# Editing a nanobody against a DUF493 protein

The starting design is a 116-residue nanobody that sits on its target through CDR2 and CDR3. The target is a DUF493 domain-containing protein from an unclassified Sulfurospirillum, and may be one domain of it. All structures and binding effects here are predictions from modelled interfaces, not measurements.

Target: MAISQELKLDYPCRWQYKAIVESGVDVHSLVVAILDEREFSLRPSKNSAQGKYESHTITVLVHSDDDRKTIFETLKKEEKIKFVL

Starting design: QVQLQESGGGLVQAGGSLRLSCVASGRSISDDAMVWFRQAPGKERKFVAAIQDDRTLYAESVKGRFTISRDNAKNTVHLQMNSLKPEDTAVYYCHSYNHLTPSDYWGKGTQVTVSS

Predicted structure:
């Protein structure tokens, strides 16, 4: 069903982060502030099975392992983002 | 490579309790997002509970009854399941995700059956 694996990435590449937030949070404004001048796309996930939470997928072009990890850590630091998957 | 092994499933009467464990080997999972999913026969896999750092999240159907916890010294994640109901019957899967490696690993699942 699901496949366990470690991934090797060729840079630059598009990488996805899934941000879990409480319903009503303005995710676009948060992501604009975090990613500054960086181009990204943002789309909501349709299943908010948690009731109070929404999932949003952030797709961004990343240029290195350090770049990908820095974006992850910055997103994770945001108090309004409860989980980053 | 990470291997995830679930245990602690079984048959239990409604109102009872079970404690599931997911033991990881190969590397430390202390930095991972650890998630329990469950899949009932003929249904899609559904989120149950997650832990990332000190933050936890629960599906509404299990909130107040289930508790997720992590023991980093034993490289293990637990799911304490109390006040079990027949609708909790499913195969429970442990899932590890890490943006830093990056990696995505699944356990093979453990069956939980709750009888009335």
């Amino acid at each position: 069903m699901a496949i366990s694996q470690e991934l090797k990435l060729d840079y630059p590449c598009r990488w996805q982060y899934k941000a879990i937030v409480e319903s009503g949070v303005d995710v676009h404004s948060l992501v604009v502030a975090i990613l500054d001048e960086r181009e990204f796309s943002l789309r909501p996930s349709k299943n908010s099975a948690q009731g109070k939470y929404e999932s949003h997928t952030i797709t961004v072009l990343v240029h290195s392992d350090d770049d990908r990890k820095t974006i992850f850590e910055t997103l994770k630091k945001e108090e309004k983002i409860k989980f980053v998957l | 490579q990470v291997q995830l092994q679930e245990s602690g499933g079984g048959l239990v009467q409604a109102g009872g309790s079970l404690r599931l464990s997911c033991v990881a080997s190969g590397r430390s999972i202390s930095d991972d997002a650890m998630v329990w999913f469950r899949q009932a026969p003929g249904k899609e896999r559904k989120f149950v509970a997650a832990i990332q750092d000190d933050r936890t999240l629960y599906a509404e159907s299990v909130k107040g009854r289930f508790t997720i916890s992590r023991d980093n010294a034993k490289n293990t994640v637990h799911l304490q399941m109390n006040s079990l109901k027949p609708e909790d019957t499913a195969v429970y899967y442990c899932h590890s995700y890490n943006h830093l490696t990056p990696s995505d690993y699944w356990g093979k699942g453990t069956q939980v059956t709750v009888s009335s």

Numbering is sequential along each chain, with no antibody scheme.

CDR2 gathers around Phe83 on a target strand. Within that loop, Gln52 hydrogen-bonds to the backbone of target Val84, Asp53 forms a salt bridge with target Lys76, and Leu57 rests against target Tyr53 and Phe83.

In CDR3, His99 nestles among target Trp15, Tyr17, Phe72 and Leu85, while Leu100 lies on a target helix. Binder residues 102 to 106 follow the target's N-terminal loop, making several backbone hydrogen bonds.

Each step edits the incumbent, the best design so far, and is compared with it.

## Step 1: position 97

With tyrosine 97 to histidine in CDR3, predicted affinity stays about the same. Both rings lie against Leu85, the target's C-terminal residue, so the smaller, more polar one apparently serves about as well. The starting design remains the incumbent.

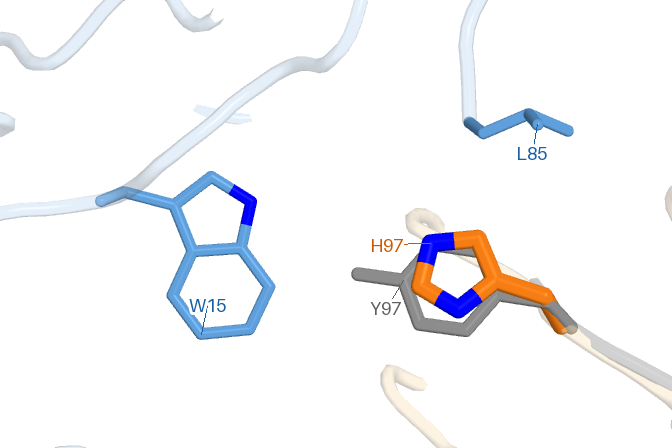
Tyrosine 97 to histidine beside target Trp15 and Leu85, with the old side chain gray, the new one orange and target residues blue. Throughout, dashed lines are the polar contacts of just the one model drawn; the text follows the consensus of the predictions, so the two can differ.

## Step 2: position 57

Leucine 57 to glutamate in CDR2 is predicted to be detrimental. Leucine leans on target Tyr53 and Phe83, whereas the variant cannot be placed reliably. A carboxylate is probably a poor partner for this aromatic patch, since burying it costs hydration. The edit is dropped.

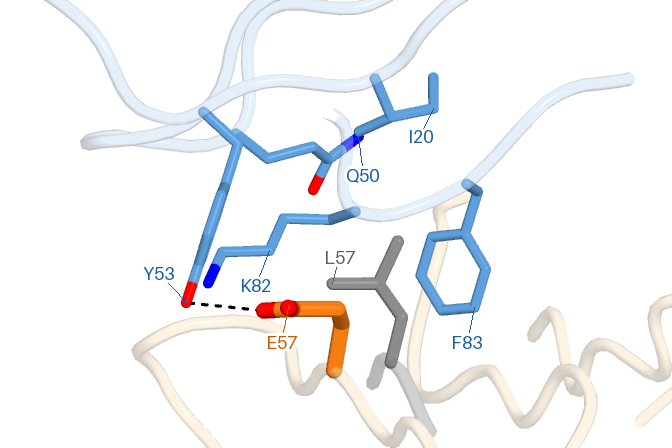
Leucine 57 to glutamate, with target Ile20, Gln50, Tyr53, Lys82 and Phe83.

## Step 3: position 57

In terms of binding, leucine 57 to isoleucine is expected to leave the binder on par with the incumbent. Isoleucine meets the same target Tyr53 and Phe83, suggesting that the patch accepts either branching of an aliphatic side chain this size. Leucine stays.

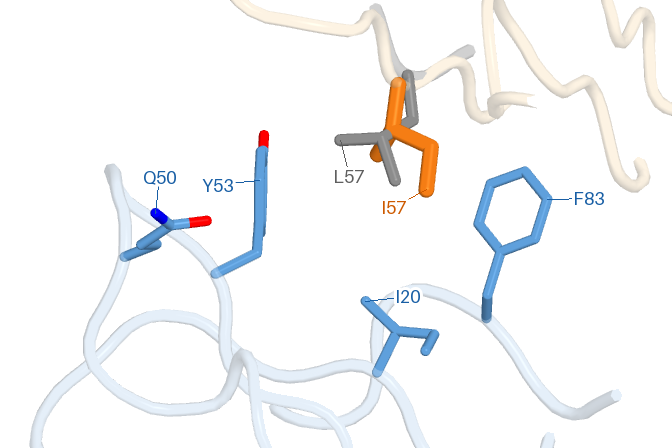
Leucine 57 to isoleucine, with target Ile20, Gln50, Tyr53 and Phe83.

## Step 4: positions 53 and 57

Relative to the incumbent, aspartate 53 to alanine with leucine 57 to phenylalanine gives a poorer predicted binder. Alanine cannot form the salt bridge to target Lys76, and phenylalanine brings a rigid ring to target Tyr53 and Phe83. Either CDR2 edit could be responsible, and the variant's pose is uncertain. Neither is kept.

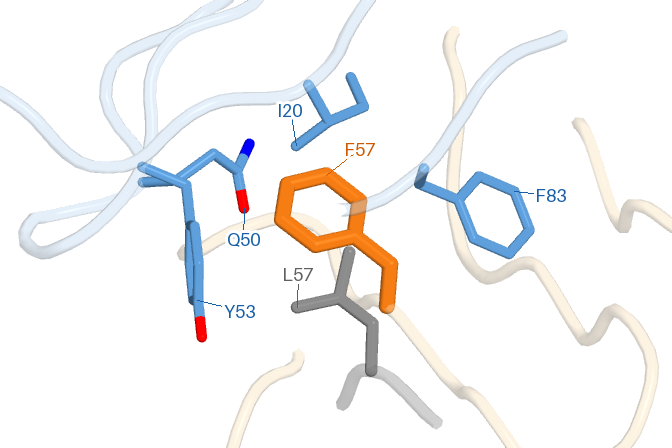
Leucine 57 to phenylalanine, with target Ile20, Gln50, Tyr53 and Phe83.

## Step 5: positions 52 and 104

For glutamine 52 to aspartate in CDR2 with aspartate 104 to leucine in CDR3, predicted affinity is essentially unchanged. Gln52 touches target Phe83 and bonds to the Val84 backbone, while Asp104 pairs with target Gln5 through backbone atoms alone. Without a dependable pose, it is unclear whether both edits are harmless or they cancel. The incumbent stands.

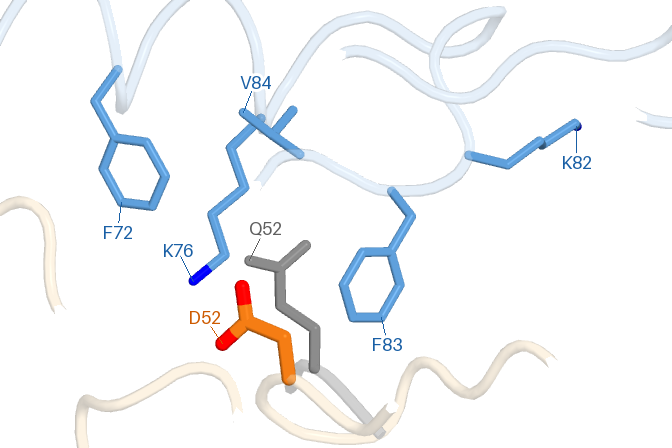
Glutamine 52 to aspartate, with target Phe72, Lys76, Lys82, Phe83 and Val84.

## Step 6: positions 55 and 57

Arginine 55 to asparagine with leucine 57 to tyrosine, both in CDR2, is computed to be unfavorable. Arg55 lies against target Phe83 and reaches the Ile81 backbone. Asparagine may fall short, or tyrosine may crowd the aromatic patch, but the variant's placement is too uncertain to say. Both edits are discarded.

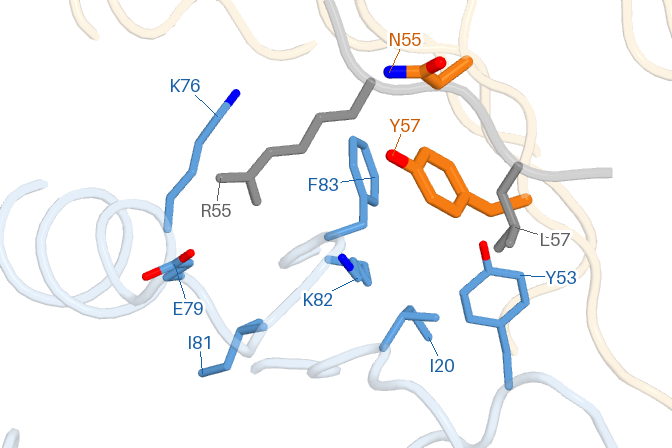
Leucine 57 to tyrosine and arginine 55 to asparagine, with target Ile20, Tyr53, Lys76, Glu79, Ile81, Lys82 and Phe83.

## Step 7: positions 51 and 102

Isoleucine 51 to tryptophan in CDR2 with proline 102 to alanine in CDR3 is expected to bind less well than the incumbent. Ile51 only grazes target Phe83, while Pro102 touches target Leu7 and Trp15 and shares a backbone hydrogen bond with Leu7. No trustworthy pose emerges. Tryptophan's bulk could distort CDR2, or alanine could loosen CDR3. Neither is retained.

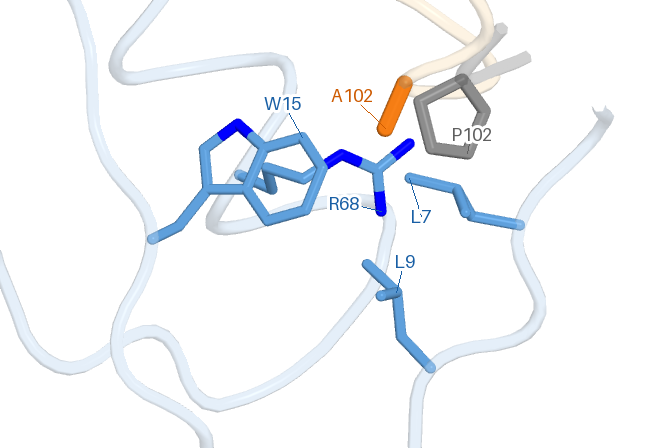
Proline 102 to alanine, laid onto the earlier design's pose, with target Leu7, Leu9, Trp15 and Arg68.

## Step 8: position 52

Glutamine 52 to valine makes a weaker predicted binder than the incumbent. Glutamine lies along target Phe83 and hydrogen-bonds to the Val84 backbone. Valine is shorter and has no polar group, which may explain the loss, though its own contacts are unresolved. Glutamine stays.

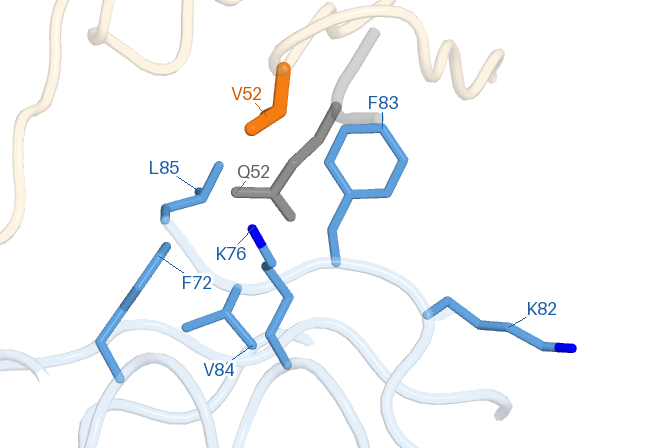
Glutamine 52 to valine, with target Phe72, Lys76, Lys82, Phe83, Val84 and Leu85.

## Step 9: position 97

Predicted affinity for the tyrosine 97 to lysine variant holds roughly level. Lysine's carbon chain might replace the ring against target Leu85, but the modelled pose is too doubtful to show this. The incumbent is unchanged.

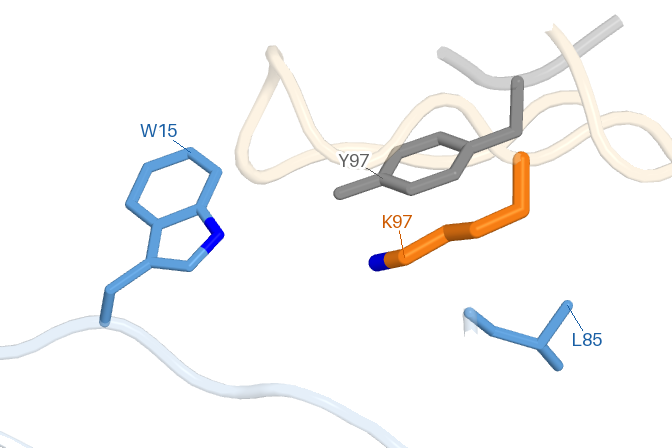
Tyrosine 97 to lysine, with target Trp15 and Leu85.

## Step 10: position 97

Tyrosine 97 to isoleucine is predicted to be beneficial. Isoleucine keeps the contact with target Leu85, and a compact, wholly nonpolar side chain plausibly fits it better than tyrosine, histidine or lysine. Elsewhere, binder Pro102 gains contact with target Leu9, and binder Ala50 leaves target Phe83. This variant becomes the incumbent.

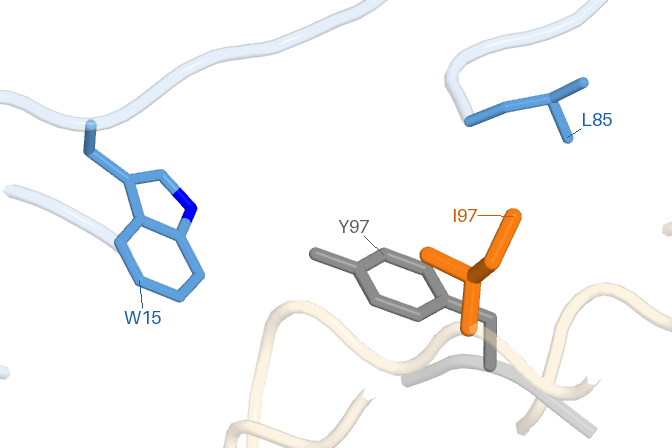
Tyrosine 97 to isoleucine, with target Trp15 and Leu85.

## Step 11: positions 26 and 56

Glycine 26 to threonine in CDR1 with threonine 56 to serine in CDR2 yields a binder predicted to be inferior to the incumbent. Position 26 makes no lasting target contact, and position 56 merely brushes target Phe83, before and after. However, binder Pro102 loses its backbone bond to target Leu7 and its contact with Leu9, so the harm may be indirect. Both edits are dropped.

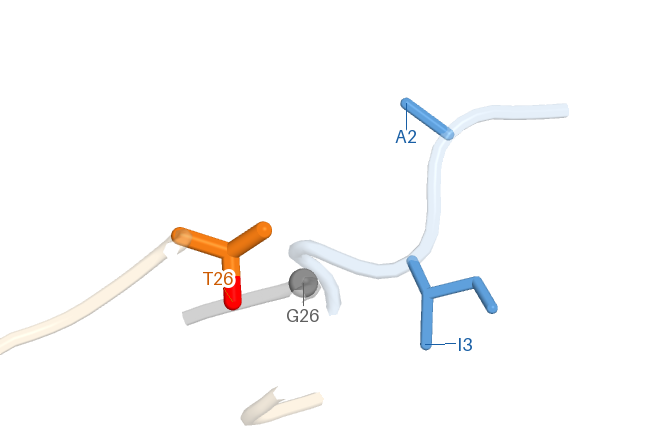
Glycine 26 to threonine, with target Ala2 and Ile3.

## Step 12: position 26

Relative to the incumbent, glycine 26 to leucine gives poorer predicted binding. Neither residue engages the target consistently, yet the backbone bond from binder Pro102 to target Leu7 again disappears. Glycine may permit a CDR1 shape that larger residues disturb, although the contacts do not show how. Glycine stays.

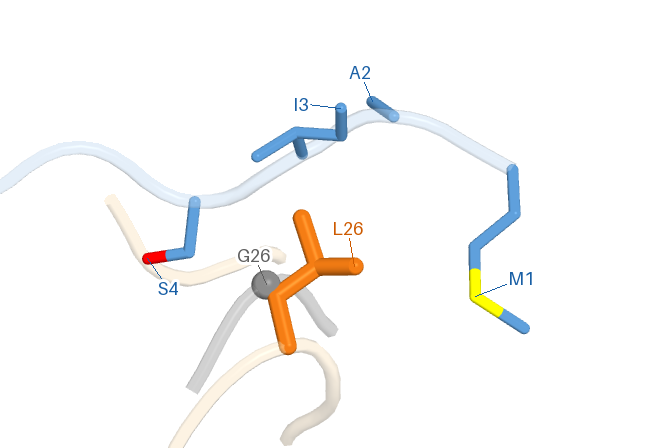
Glycine 26 to leucine, with target Met1, Ala2, Ile3 and Ser4.

## Step 13: positions 55 and 97

With arginine 55 to tryptophan and isoleucine 97 to tryptophan, predicted affinity falls sharply. In the incumbent, Arg55 lies against target Lys82 and Phe83 and bonds to the Lys82 backbone, while Ile97 meets target Leu85. The variant has no credible pose. Either large ring could crowd this target strand, and neither is kept.

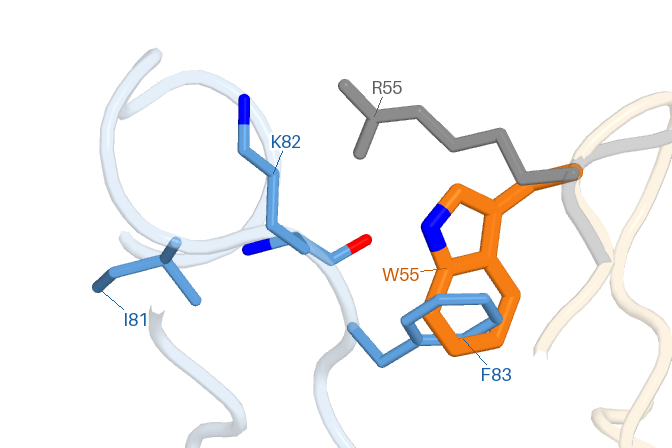
Arginine 55 to tryptophan, laid onto the earlier design's pose, with target Ile81, Lys82 and Phe83.

## Step 14: position 104

Aspartate 104 to glutamine is computed to be favorable. In this comparison neither residue holds a persistent target contact, so local contacts do not explain the gain, though the edit does remove a negative charge.

The pose shifts. Binder Ala50 returns to target Phe83, Gln52 meets target Lys76, and Arg55 leaves target Lys82 and Phe83 for the Lys76 backbone. Binder His99 loses its bond to target Arg68. Gln104 joins Ile97 in the new incumbent.

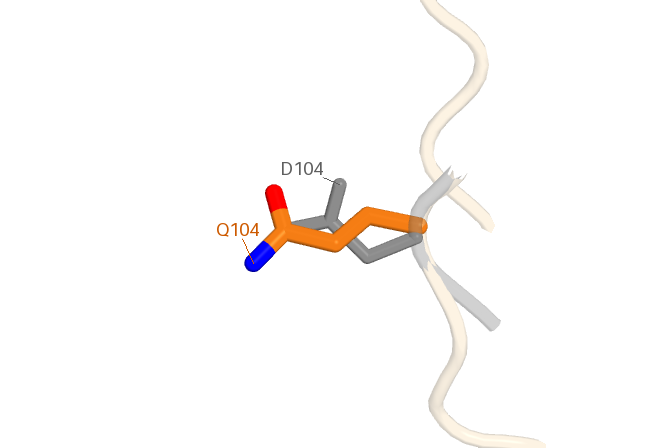
Aspartate 104 to glutamine, with the old binder laid onto the new pose and no target residue near enough to draw.

## Step 15: positions 55 and 100

In terms of binding, arginine 55 to serine with leucine 100 to arginine is expected to surpass the incumbent. Ser55 sits against target Phe83, giving up arginine's bonds to the backbone of target Lys76, Lys77, Glu78 and Ile81. Arg100 keeps leucine's contact with target Phe72 and its backbone bond to Arg68. It leaves Lys69 and forms a salt bridge with Glu73, despite the like charge of Lys76 nearby.

The pose moves again. Binder His99 regains target Arg68 and Pro102 bonds to target Leu7 and touches Leu9, while the contacts that binder Ala50 and Gln52 gained in step 14 lapse. The salt bridge is a plausible contributor, but neither edit is isolated. Both are carried forward.

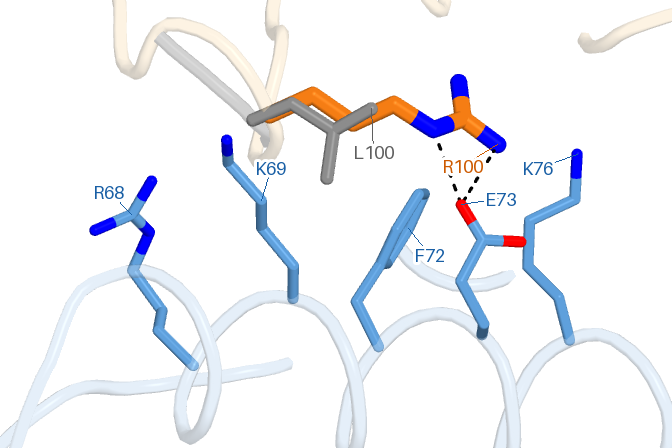
Leucine 100 to arginine, with the old binder laid onto the new pose, beside target Arg68, Lys69, Phe72, Glu73 and Lys76.

## Step 16: positions 101 and 102

Relative to the incumbent, threonine 101 to arginine with proline 102 to alanine makes a better predicted binder. Like threonine, Arg101 skims target Arg68, and it also comes near Glu6, whose opposite charge may help. Ala102 loses proline's contact with target Arg68 but keeps Leu9, Trp15 and the backbone bond to Leu7. Proline thus seems dispensable here, though credit cannot be assigned to either edit. Both enter the incumbent.

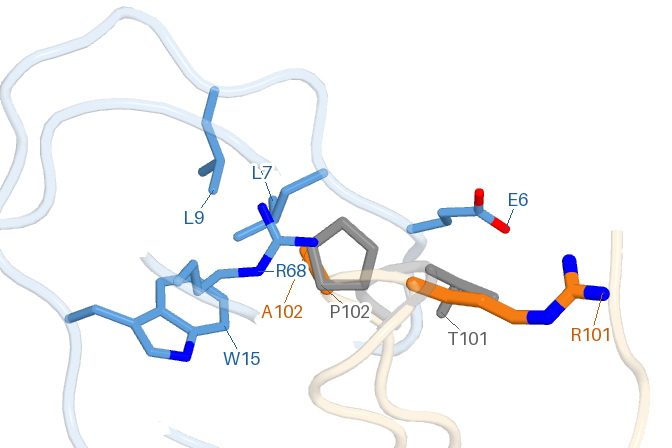
Proline 102 to alanine and threonine 101 to arginine, with target Glu6, Leu7, Leu9, Trp15 and Arg68.

## Step 17: positions 100 and 104

For arginine 100 to tyrosine with glutamine 104 to isoleucine, predicted affinity goes down. Tyr100 spreads over target Lys69, Phe72 and Glu73, but a hydrogen bond to Glu73 replaces the salt bridge. Ile104 retains glutamine's backbone bond to target Gln5, and binder Phe47 picks up target Gln50. The lost charge pair or a poorly buried isoleucine may outweigh the added contact. The incumbent stands.

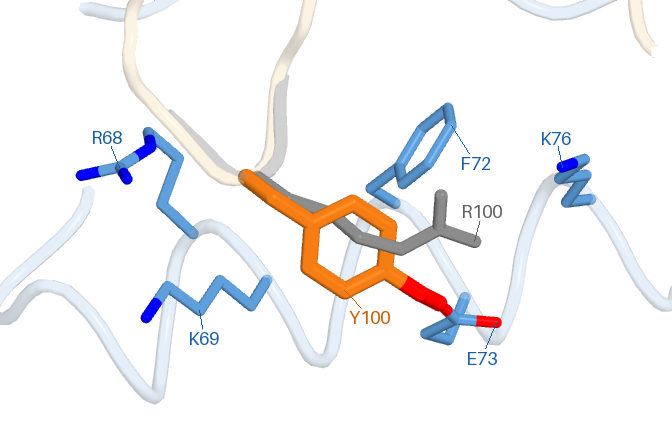
Arginine 100 to tyrosine, with target Arg68, Lys69, Phe72, Glu73 and Lys76.

## Step 18: positions 52 and 56

Glutamine 52 to arginine with threonine 56 to glutamine is predicted to be strongly detrimental. Arg52 keeps target Phe83 and the Val84 bond and adds Phe72, while position 56 still only grazes Phe83.

The losses lie in CDR3, where the backbone bond to target Leu7 slips from Ala102 to Arg101, Ser103 leaves target Glu6, and Gln104 loses its bond to target Gln5. The CDR2 edits may pull that stretch out of register. Neither is kept.

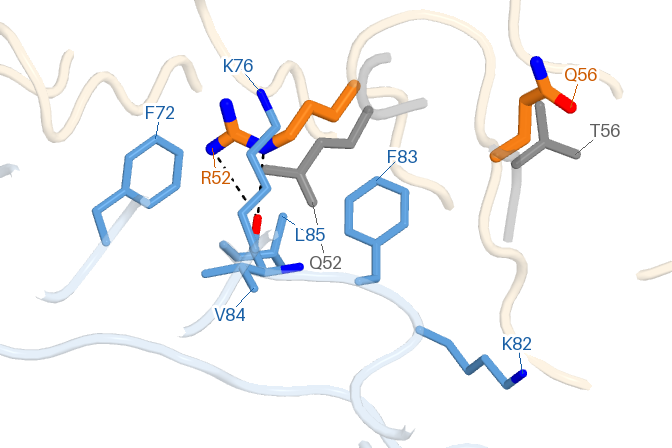
Glutamine 52 to arginine and threonine 56 to glutamine, with target Phe72, Lys76, Lys82, Phe83, Val84 and Leu85.

## Step 19: positions 57 and 105

Leucine 57 to phenylalanine with tyrosine 105 to phenylalanine is expected to bind far less well than the incumbent. Phe57 keeps target Ile20, Tyr53 and Phe83 but loses Ala49. In CDR3, Tyr105 lies against target Ser4 and Gln5, whereas Phe105 hardly reaches Gln5. Binder Gln104 loses its bond to target Gln5, and framework Trp106 lets go of target Ala2 and Ser4. The target's N-terminal loop appears to peel away, whether from the missing hydroxyl or the bulkier residue 57. Both edits are dropped.

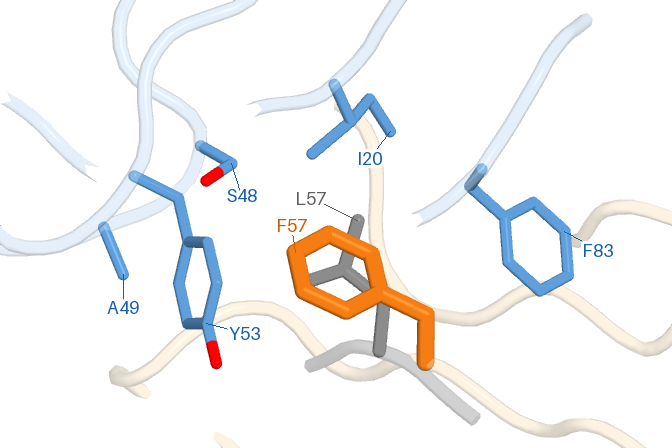
Leucine 57 to phenylalanine, with target Ile20, Ser48, Ala49, Tyr53 and Phe83.

## The final design

The best design is the incumbent from step 16, carrying Ser55, Ile97, Arg100, Arg101, Ala102 and Gln104. It is predicted to bind far better than the start, and its interface is modelled with confidence.

Final design: QVQLQESGGGLVQAGGSLRLSCVASGRSISDDAMVWFRQAPGKERKFVAAIQDDSTLYAESVKGRFTISRDNAKNTVHLQMNSLKPEDTAVYYCHSINHRRASQYWGKGTQVTVSS

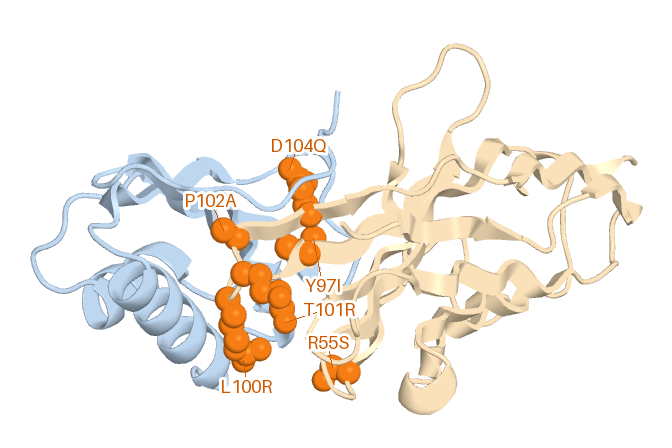
The whole final complex, with the target pale blue, the binder pale orange and side chains that differ from the start as orange spheres.

## What this target wants

In CDR2, the predictions favor a medium-sized aliphatic residue at 57, such as leucine, against target Ile20, Ala49, Tyr53 and Phe83. They also favor keeping Gln52 for the target's Val84 backbone and Asp53 for its Lys76. A small serine at 55 is compatible with target Phe83.

In CDR3, they favor isoleucine at 97 against target Leu85. Arginine at 100 suits the target helix, offering a carbon chain to Phe72 and a charge to Glu73, though it is only tested alongside another edit, as are Arg101 and Ala102. Binder His99 remains central among target Trp15, Tyr17, Phe72 and Leu85, but is never varied.

Binder residues 102 to 106 should keep their register along the target's N-terminal loop, with backbone bonds to its Leu7, Gln5 and Ser4. Glutamine is preferred to aspartate at 104, and Tyr105 and Gly26 are best left alone.

The predictions disfavor glutamate at 57 and valine at 52. They also caution against aromatic rings at 57, tryptophan at 51, 55 or 97, and arginine at 52, although that evidence comes from paired edits. Extra contact at one position is not enough when it costs a salt bridge or the backbone pairing along CDR3.